Interviewer: A tyrosine sits among histidines on a helix of this target, a bacterial DUF1572 domain-containing protein. How does the 68-residue minibinder meet it?

Target sequence: MDVGNEYLRIVLERFKSVKILGDKTLNQLSEEEIHWNYNSQSNSVAIIVKHLSGNMTSRWSDFLTSDGEKNDRNRDEEFIDDIATKAELITVWEKGWNVLIDTLTDLKEQDLLKKITIRGESHFVLEAIERQMAHYAYHVGQIVYIGKQLKDSEWESLSIPKGKSEDYLKEMLEKHQEK

Starting binder: MSEEDELYDDLERRYGPFIDGEYGDNGLAAFAAFVLDDDDIDPELAASAAAPTFSLFALLINERRRSR

Folding the sequences together gives this model.
């Protein structure tokens, strides 16, 4: 078994799994709900998506050959809610993830111990991947939490419905029974 | 110095303080705030999201310490 190649396969699956949670949440939200703020200190889903996409585009474009903080990135603009439609939100969401996924798909195991820079600071590729996993899982968690708050009884579970663990277990055991 | 040695030295220098009790029982929370580098961190969610990364870096650092 080639551990470096297996790591790359698994970490790509981890990122895609996190994206799917965000996909399913965004799909449930209305044009109004994507802009909702609990208070002046909180970000709307639209803002969180802009920040994620801006970060992904900056970190992962020309990943092995340029600094992870691109000169043309305007981080402050990411926190201004200027998304006009849900269709635009989804376009922004997909753009960031596509840059990340395409980049990880092209990496080779020998790249894992190469160095890149972020704001001039040196990081190993393996280190950078794992730091960004934490970052994106955090923000997708925010999106899911806000979605559940907004939908309440209309929320469509992304996994095991609240209070249904035993039913789900029975389903899974029956589904995977062999002849 | 090999690339592997450089990796471990950088990890130790950058993340060692979070592992070594410099932050008391708050090592994971401090690590999460450091790695996420965002202005408005929800500490519980941040710690939860960063825990796998923290554990991996701690493992790499501790394995290097044992092999020396």
């Amino acid at each position: 078994m080639d551990v470096g190649n297996e790591y790359l396969r698994i970490v790509l699956e981890r990122f895609k799994s996190v994206k799917i949670l965000g996909d399913k949440t965004l799909n449930q939200l209305s044009e109004e709900e994507i802009h909702w703020n609990y208070n002046s200190q909180s970000n709307s889903v639209a803002i969180i998506v802009k920040h994620l996409s801006g970060n992904m585009t900056s970190r992962w474009s020309d990943f092995l050959t340029s600094d992870g903080e691109k000169n043309d990135r305007n981080r402050d603009e990411e926190f201004i809610d200027d998304i006009a439609t849900k269709a635009e939100l989804i376009t922004v969401w997909e753009k960031g993830w596509n840059v990340l996924i395409d980049t990880l798909t092209d990496l080779k195991e020998q790249d894992l111990l190469k160095k890149i820079t972020i704001r001039g600071e040196s990081h190993f590729v393996l280190e950078a991947i794992e730091r960004q996993m934490a970052h994106y899982a955090y923000h997708v968690g925010q999106i899911v939490y806000i979605g559940k708050q907004l939908k309440d009884s209309e929320w469509e579970s992304l996994s095991i419905p609240k209070g249904k663990s035993e039913d789900y277990l029975k389903e899974m055991l029956e589904k995977h029974q062999e002849k | 110095m090999s690339e592997e040695d450089e990796l471990y030295d950088d990890l130790e220098r950058r993340y060692g303080p979070f592992i070594d009790g410099e932050y008391g029982d708050n090592g994971l929370a401090a690590f999460a705030a450091f790695v996420l580098d965002d202005d408005d961190i929800d500490p519980e969610l941040a710690a939860s999201a960063a825990a796998p990364t923290f554990s991996l870096f701690a493992l790499l650092i501790n394995e290097r310490r044992r092999s020396r």

Designer: That is the target's Y138, surrounded by the binder's L36, I41, L45, A46 and A49. Binder helix 1 lies along the target's F124 and E127, while helices 2 and 3 meet its E130 and R131. All structures and outcomes here are model predictions, and experiments might disagree.

Interviewer: The starting design is our reference, the best so far. Is E6->Y + L7->Y + A50->M predicted to bind worse?

Designer: Yes, far worse, with no reliable placement on the target. In the reference, E6 forms a salt bridge with the target's K115, L7 rests on its F124, and A50 grazes its A134. Losing the charge or adding bulk could hurt, but the edits can't be separated.

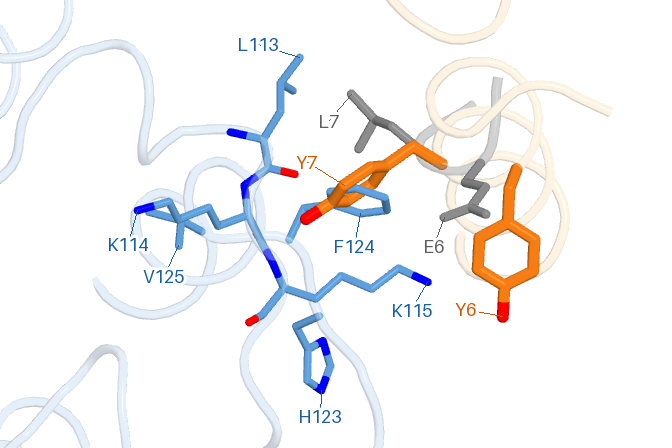
L7->Y and E6->Y, laid onto the reference pose near K115 and F124, with old side chains gray, new ones orange and target residues blue. The close-ups each come from a single predicted structure, whose polar contacts are dashed; the description keeps to bonds found in a majority of the models.

Interviewer: Is D38->E expected to be a stronger binder?

Designer: Yes, stronger, and it becomes the reference. The contacts don't explain why. In the binder's loop, D38 hydrogen-bonds to the target's H51 and H139 and pairs with its R75, whereas the longer E38 only brushes its H135. Elsewhere, binder E3 now touches target L113, and binder D10 comes near the like-charged target E127.

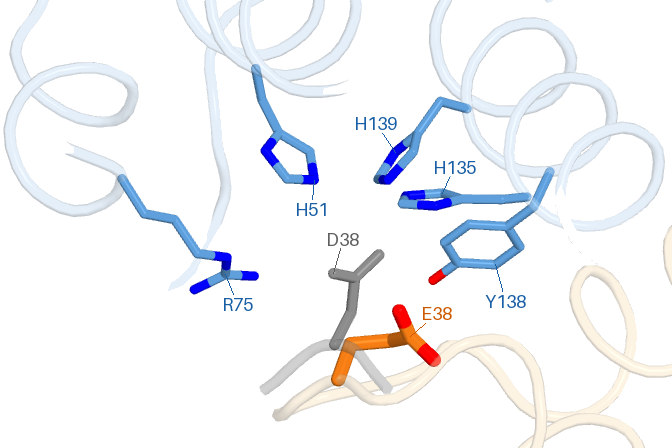
D38->E beside the target's H51, R75, H135 and H139.

Interviewer: After F34->D + V35->I + I41->L, does the modelled binder hold on more or less avidly?

Designer: Much less avidly, it seems. D34 gains a salt bridge to the target's R131, which F34 hardly reached. I35 still leans on that arginine, and L41 on the target's Y138. Perhaps replacing a ring with a charge unsettles helix 2, though no edit is tested alone.

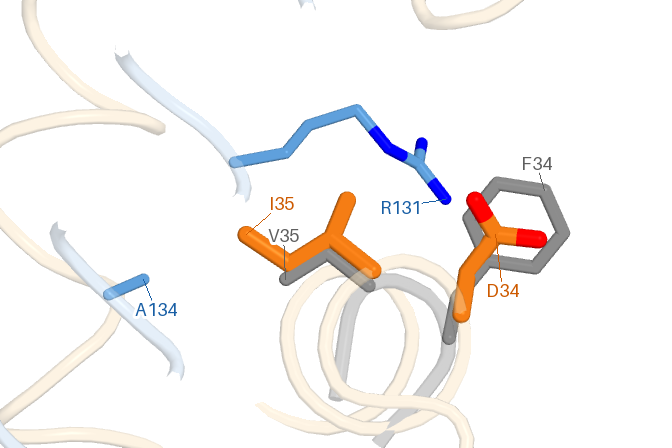
V35->I and F34->D near the target's R131 and A134.

Interviewer: Would ordering F57->K give me a better binder, going by the predictions?

Designer: No, a far worse one. F57, on helix 3, lies against the target's E127 and E130. Lysine trades that packing for a salt bridge to E127, while the binder's R14 loses its own bridge to E127 and its Y15 loses a hydrogen bond to target R131. I infer that the ring supports a polar network that lysine disrupts.

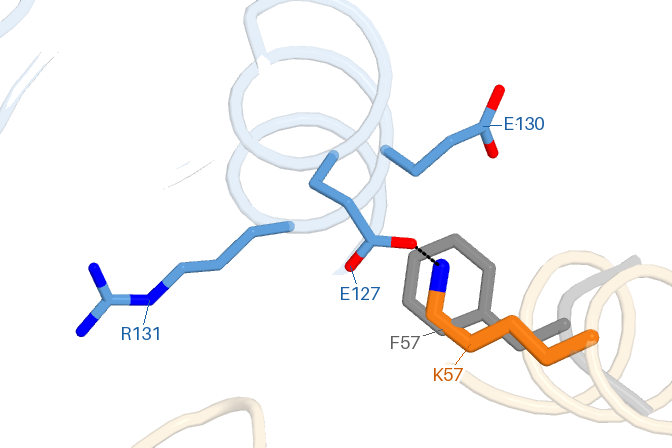
F57->K among the target's E127, E130 and R131.

Interviewer: Is predicted binding preserved, improved or reduced following Y15->R + D42->F + L56->H?

Designer: Sharply reduced, and the binder finds no convincing position. Y15 had hydrogen-bonded to the target's E127 and R131, and L56 had covered its E130. D42 bonded to target Y138 through its backbone, which phenylalanine could do in principle, but the aspartate may help shape the loop. Any of the edits could be responsible.

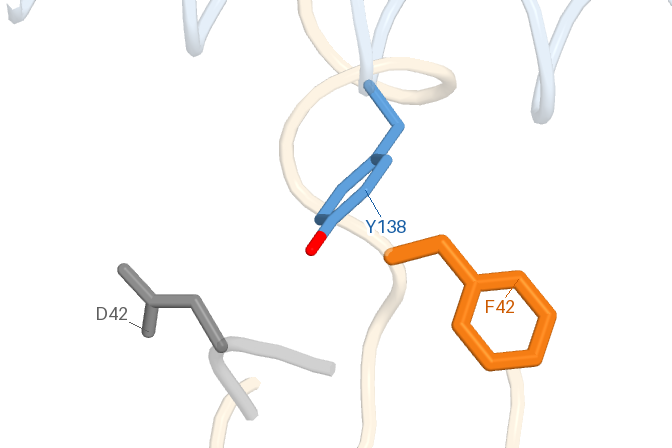
D42->F, laid onto the reference pose beside the target's Y138.

Interviewer: Does E6->G + L36->K + L56->M improve the modelled fit at the interface?

Designer: No, predicted binding worsens greatly. G6 gives up the salt bridge to target K115, and glycine tends to loosen helices; the binder's E3 and D10 lose their packing too. K36 keeps the target's H135 and Y138 but loses its A134. M56 adds target L126 alongside E130, which doesn't rescue the combination.

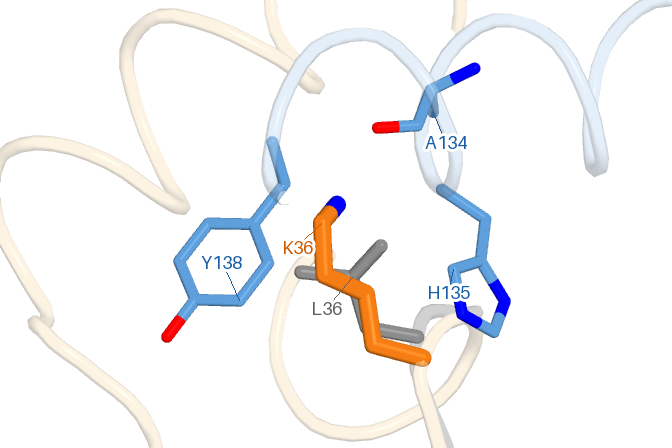
L36->K against the target's A134, H135 and Y138.

Interviewer: Is A49->L worse than the reference in the model?

Designer: Yes, far worse, with no trustworthy bound arrangement. A49 puts just a methyl group against the target's A137 and Y138. Helix 3 probably sits too close there to leave room for leucine.

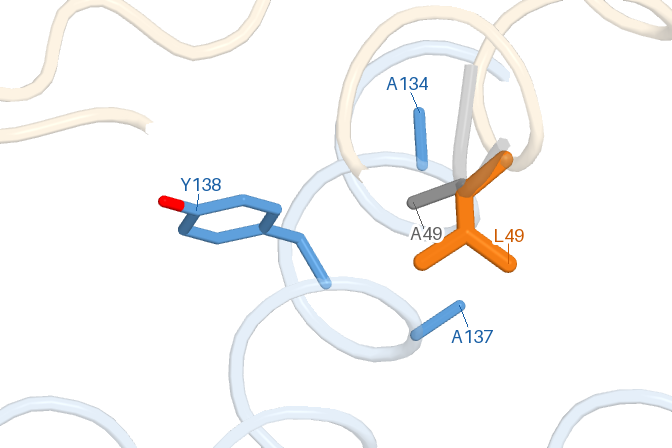
A49->L facing the target's A134, A137 and Y138.

Interviewer: Is E3->Q + D10->S + V35->I a stronger binder, as computed?

Designer: Yes, stronger, so all three edits enter the reference. Q3 still touches the target's L113, S10 its F124, and I35 its R131. Serine removes a negative charge near target E127, a plausible benefit, though the credit can't be assigned. V35->I was also in an earlier losing set, so it isn't harmful in every setting.

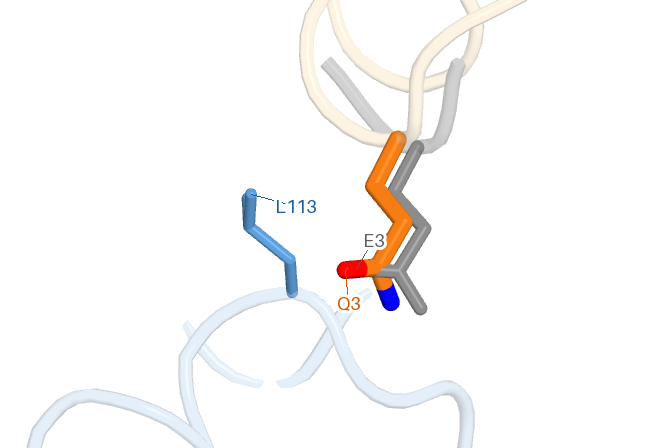
E3->Q next to the target's L113.

Interviewer: After L36->V, is binding predicted to be more or less avid?

Designer: Less avid, it seems. L36, on helix 2, spans the target's A134, H135 and Y138. Valine keeps Y138 and makes a backbone hydrogen bond to H135, but no longer packs against A134 or H135. Binder E38 gains contact with target H139, yet the shorter side chain at 36 probably leaves that patch underfilled.

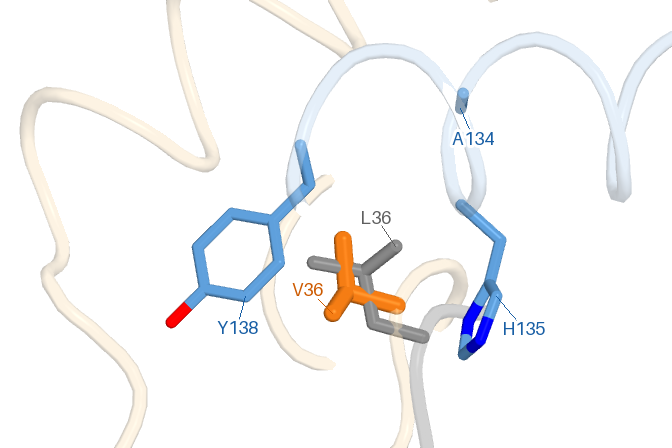
L36->V by the target's A134, H135 and Y138.

Interviewer: Should I expect a better binder if I order Y15->L + I35->V + F57->L?

Designer: No, a far worse one is predicted, with no dependable docking. Leucine at 15 cannot make tyrosine's hydrogen bonds to target E127 and R131, and leucine at 57 removes the ring over target E127 and E130. Earlier references had valine at 35, against target R131, so I suspect the lost aromatics more.

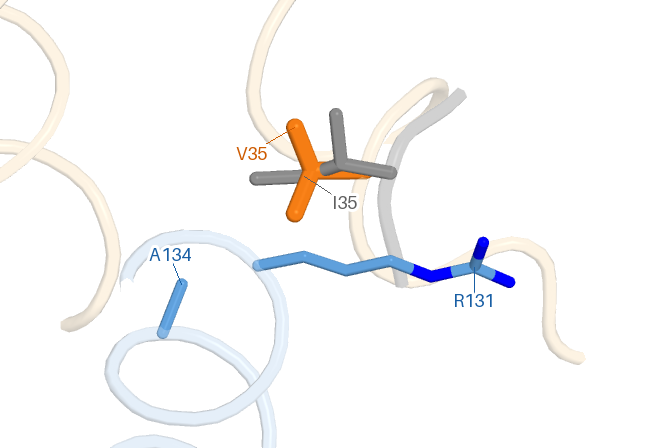
I35->V near the target's R131 and A134.

Interviewer: Following L36->G, is modelled binding preserved, improved or reduced?

Designer: Greatly reduced. Glycine makes no lasting contact with the target patch that leucine covered. The neighbouring loop changes too: binder D37 picks up target R75, while binder E38 loses a hydrogen bond to target H135. Leucine, valine and glycine rank in order of size, suggesting that filling this space matters.

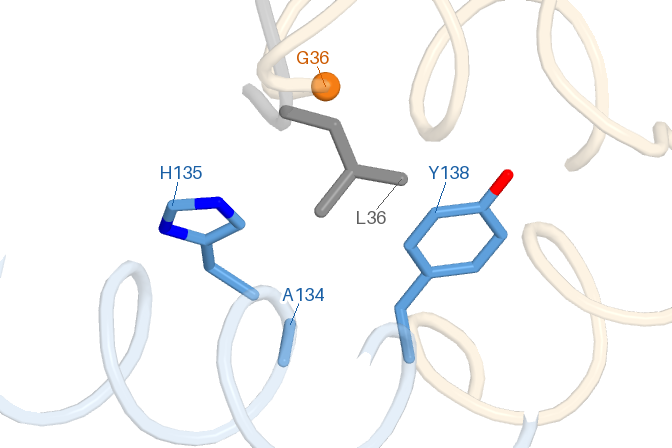
L36->G opposite the target's A134, H135 and Y138.

Interviewer: Does E6->F + Y15->T + E38->V improve complementarity in the prediction?

Designer: No, binding looks far worse, and the complex is left uncertain. In this reference, E38 hydrogen-bonds to the target's H51 and H135 and pairs with its R75, which valine's side chain cannot do. F6 cannot form the salt bridge to target K115, and T15 is probably too short to reach target E127 and R131. The losses may add up.

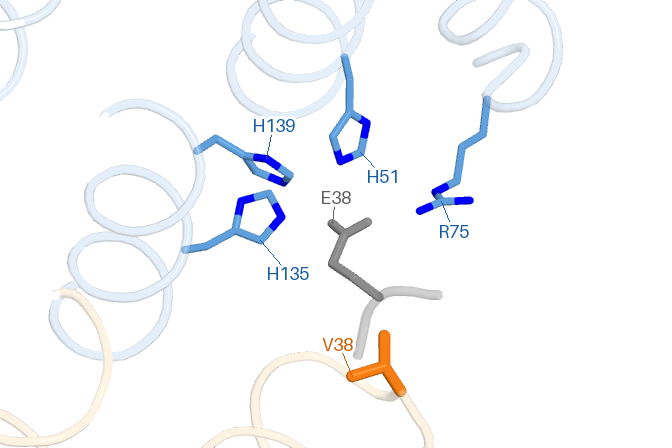
E38->V, laid onto the reference pose among the target's H51, R75, H135 and H139.

Interviewer: Is L36->Q + E38->Q + T53->D computed to be worse than the reference?

Designer: Yes, far worse, without a credible binding mode. Q36 puts a polar group where leucine packed, and Q38 drops the charge that paired with target R75. T53 had rested on target E130 and hydrogen-bonded to its backbone, so aspartate there could be repelled. These remain guesses, since the edits come together.

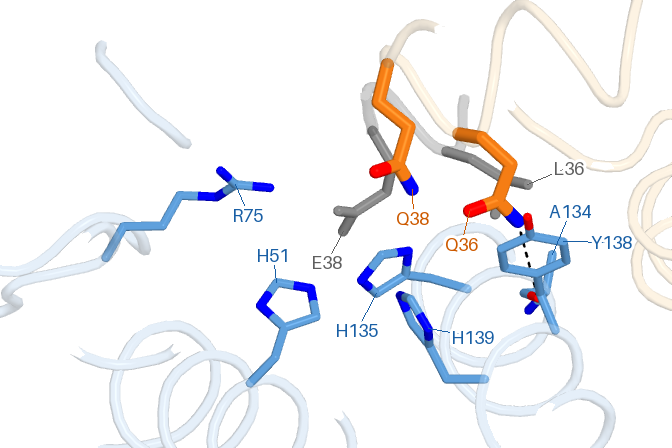
E38->Q and L36->Q near the target's H51, R75, H135 and Y138.

Interviewer: Is I35->Y a stronger binder in the model?

Designer: No, a much weaker one. Isoleucine simply leans on target R131. Tyrosine reaches further, touching the target's E130 and A134 as well and hydrogen-bonding to the backbone of its E127 and R131. But binder Y15 loses its hydrogen bond to R131, and binder S10 leaves target F124. The large ring may win its contacts by displacing helix 1.

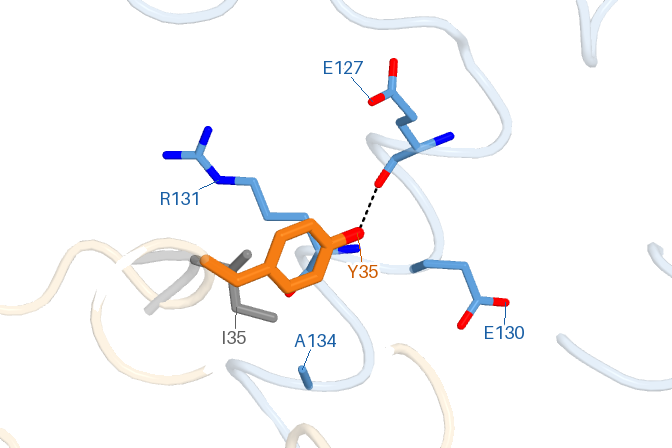
I35->Y among the target's E127, E130, R131 and A134.

Interviewer: After L7->F + E38->K + I41->L, is the binder expected to bind more or less avidly?

Designer: More avidly, it seems, and this becomes the reference. F7 keeps leucine's contacts with the target's L113 and F124 and extends to its L126, a hydrophobic patch suited to a ring. L41 stays on target Y138. K38 hydrogen-bonds to the target's H51, H135 and H139, though it now faces R75 with a like charge. Binder L11 loses target E127, and binder D37 its bridge to target R119. No edit can be singled out, but an acid at 38 is evidently not required.

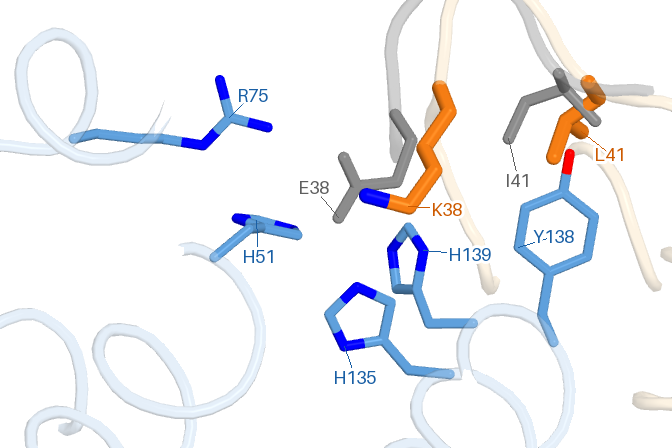
E38->K and I41->L by the target's H51, R75, H135, Y138 and H139.

Interviewer: Would ordering E22->S + L36->F + L45->A get me a better predicted binder?

Designer: No, a far worse one. Position 22 stays clear of the target, and F36 touches the same target residues as leucine. A45 keeps the target's Y138 but loses its G141 and Q142, while binder K38 loses hydrogen bonds to target H135 and H139. Crowding at 36 or a gap at 45 could each account for it.

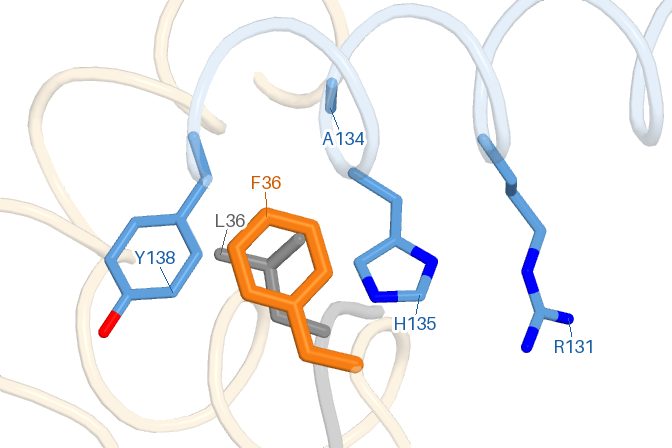
L36->F against the target's A134, H135 and Y138.

Interviewer: Is computed binding preserved, improved or reduced following Q3->T + F7->Y + K38->Y?

Designer: Heavily reduced. T3 still touches target L113 but lacks glutamine's hydrogen bond to its backbone. Y7 keeps phenylalanine's contacts while bringing a hydroxyl to a hydrophobic patch. Y38 has no stable contact with the target, so the bonds to its histidines vanish. That is the most visible loss, though not a proven cause.

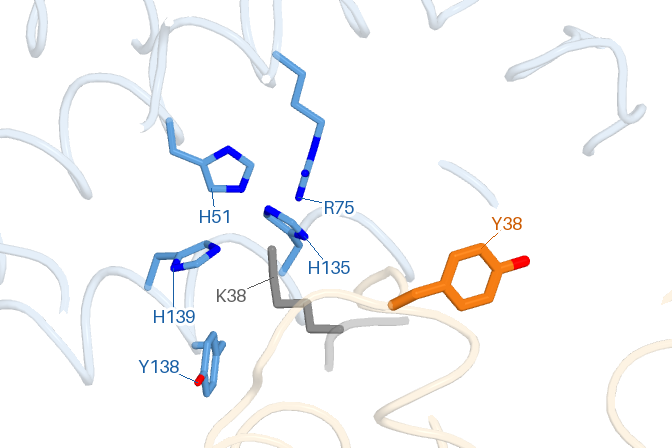
K38->Y near the target's H51, H135 and H139.

Interviewer: Which design comes out best overall?

Designer: The one carrying E3->Q + L7->F + D10->S + V35->I + D38->K + I41->L. It is predicted to bind far better than the start, with a confidently modelled interface.

Final binder: MSQEDEFYDSLERRYGPFIDGEYGDNGLAAFAAFILDKDDLDPELAASAAAPTFSLFALLINERRRSR

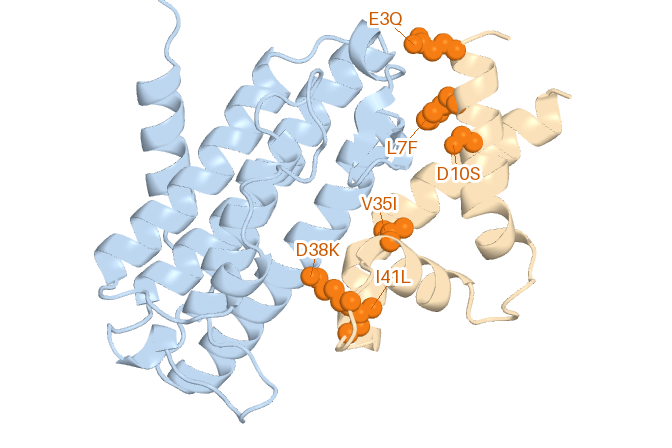
The final complex, with the target pale blue, the binder pale orange and side chains that differ from the start as orange spheres.

Interviewer: What does this target want from a binder?

Designer: The predictions favor close hydrophobic packing around the target's Y138: leucine at binder position 36 and a small alanine at 49, with leucines at 41 and 45 in the best design. Over the target's E127, E130 and R131, they favor phenylalanine at 57 and a compact branched residue at 35, beside the polar contacts of the binder's R14, Y15 and T53.

With less certainty, since the evidence comes from combined edits, they favor glutamine at 3, glutamate at 6 for target K115, phenylalanine at 7 and a neutral residue at 10. At 38, a long, flexible side chain able to hydrogen-bond to the target's histidines appears to suit, with either charge.

Avoid shrinking 36, enlarging 49, or putting tyrosine at 35 or lysine at 57. In these models, a new salt bridge or hydrogen bond is a poor trade when it costs existing packing or disturbs neighbouring contacts.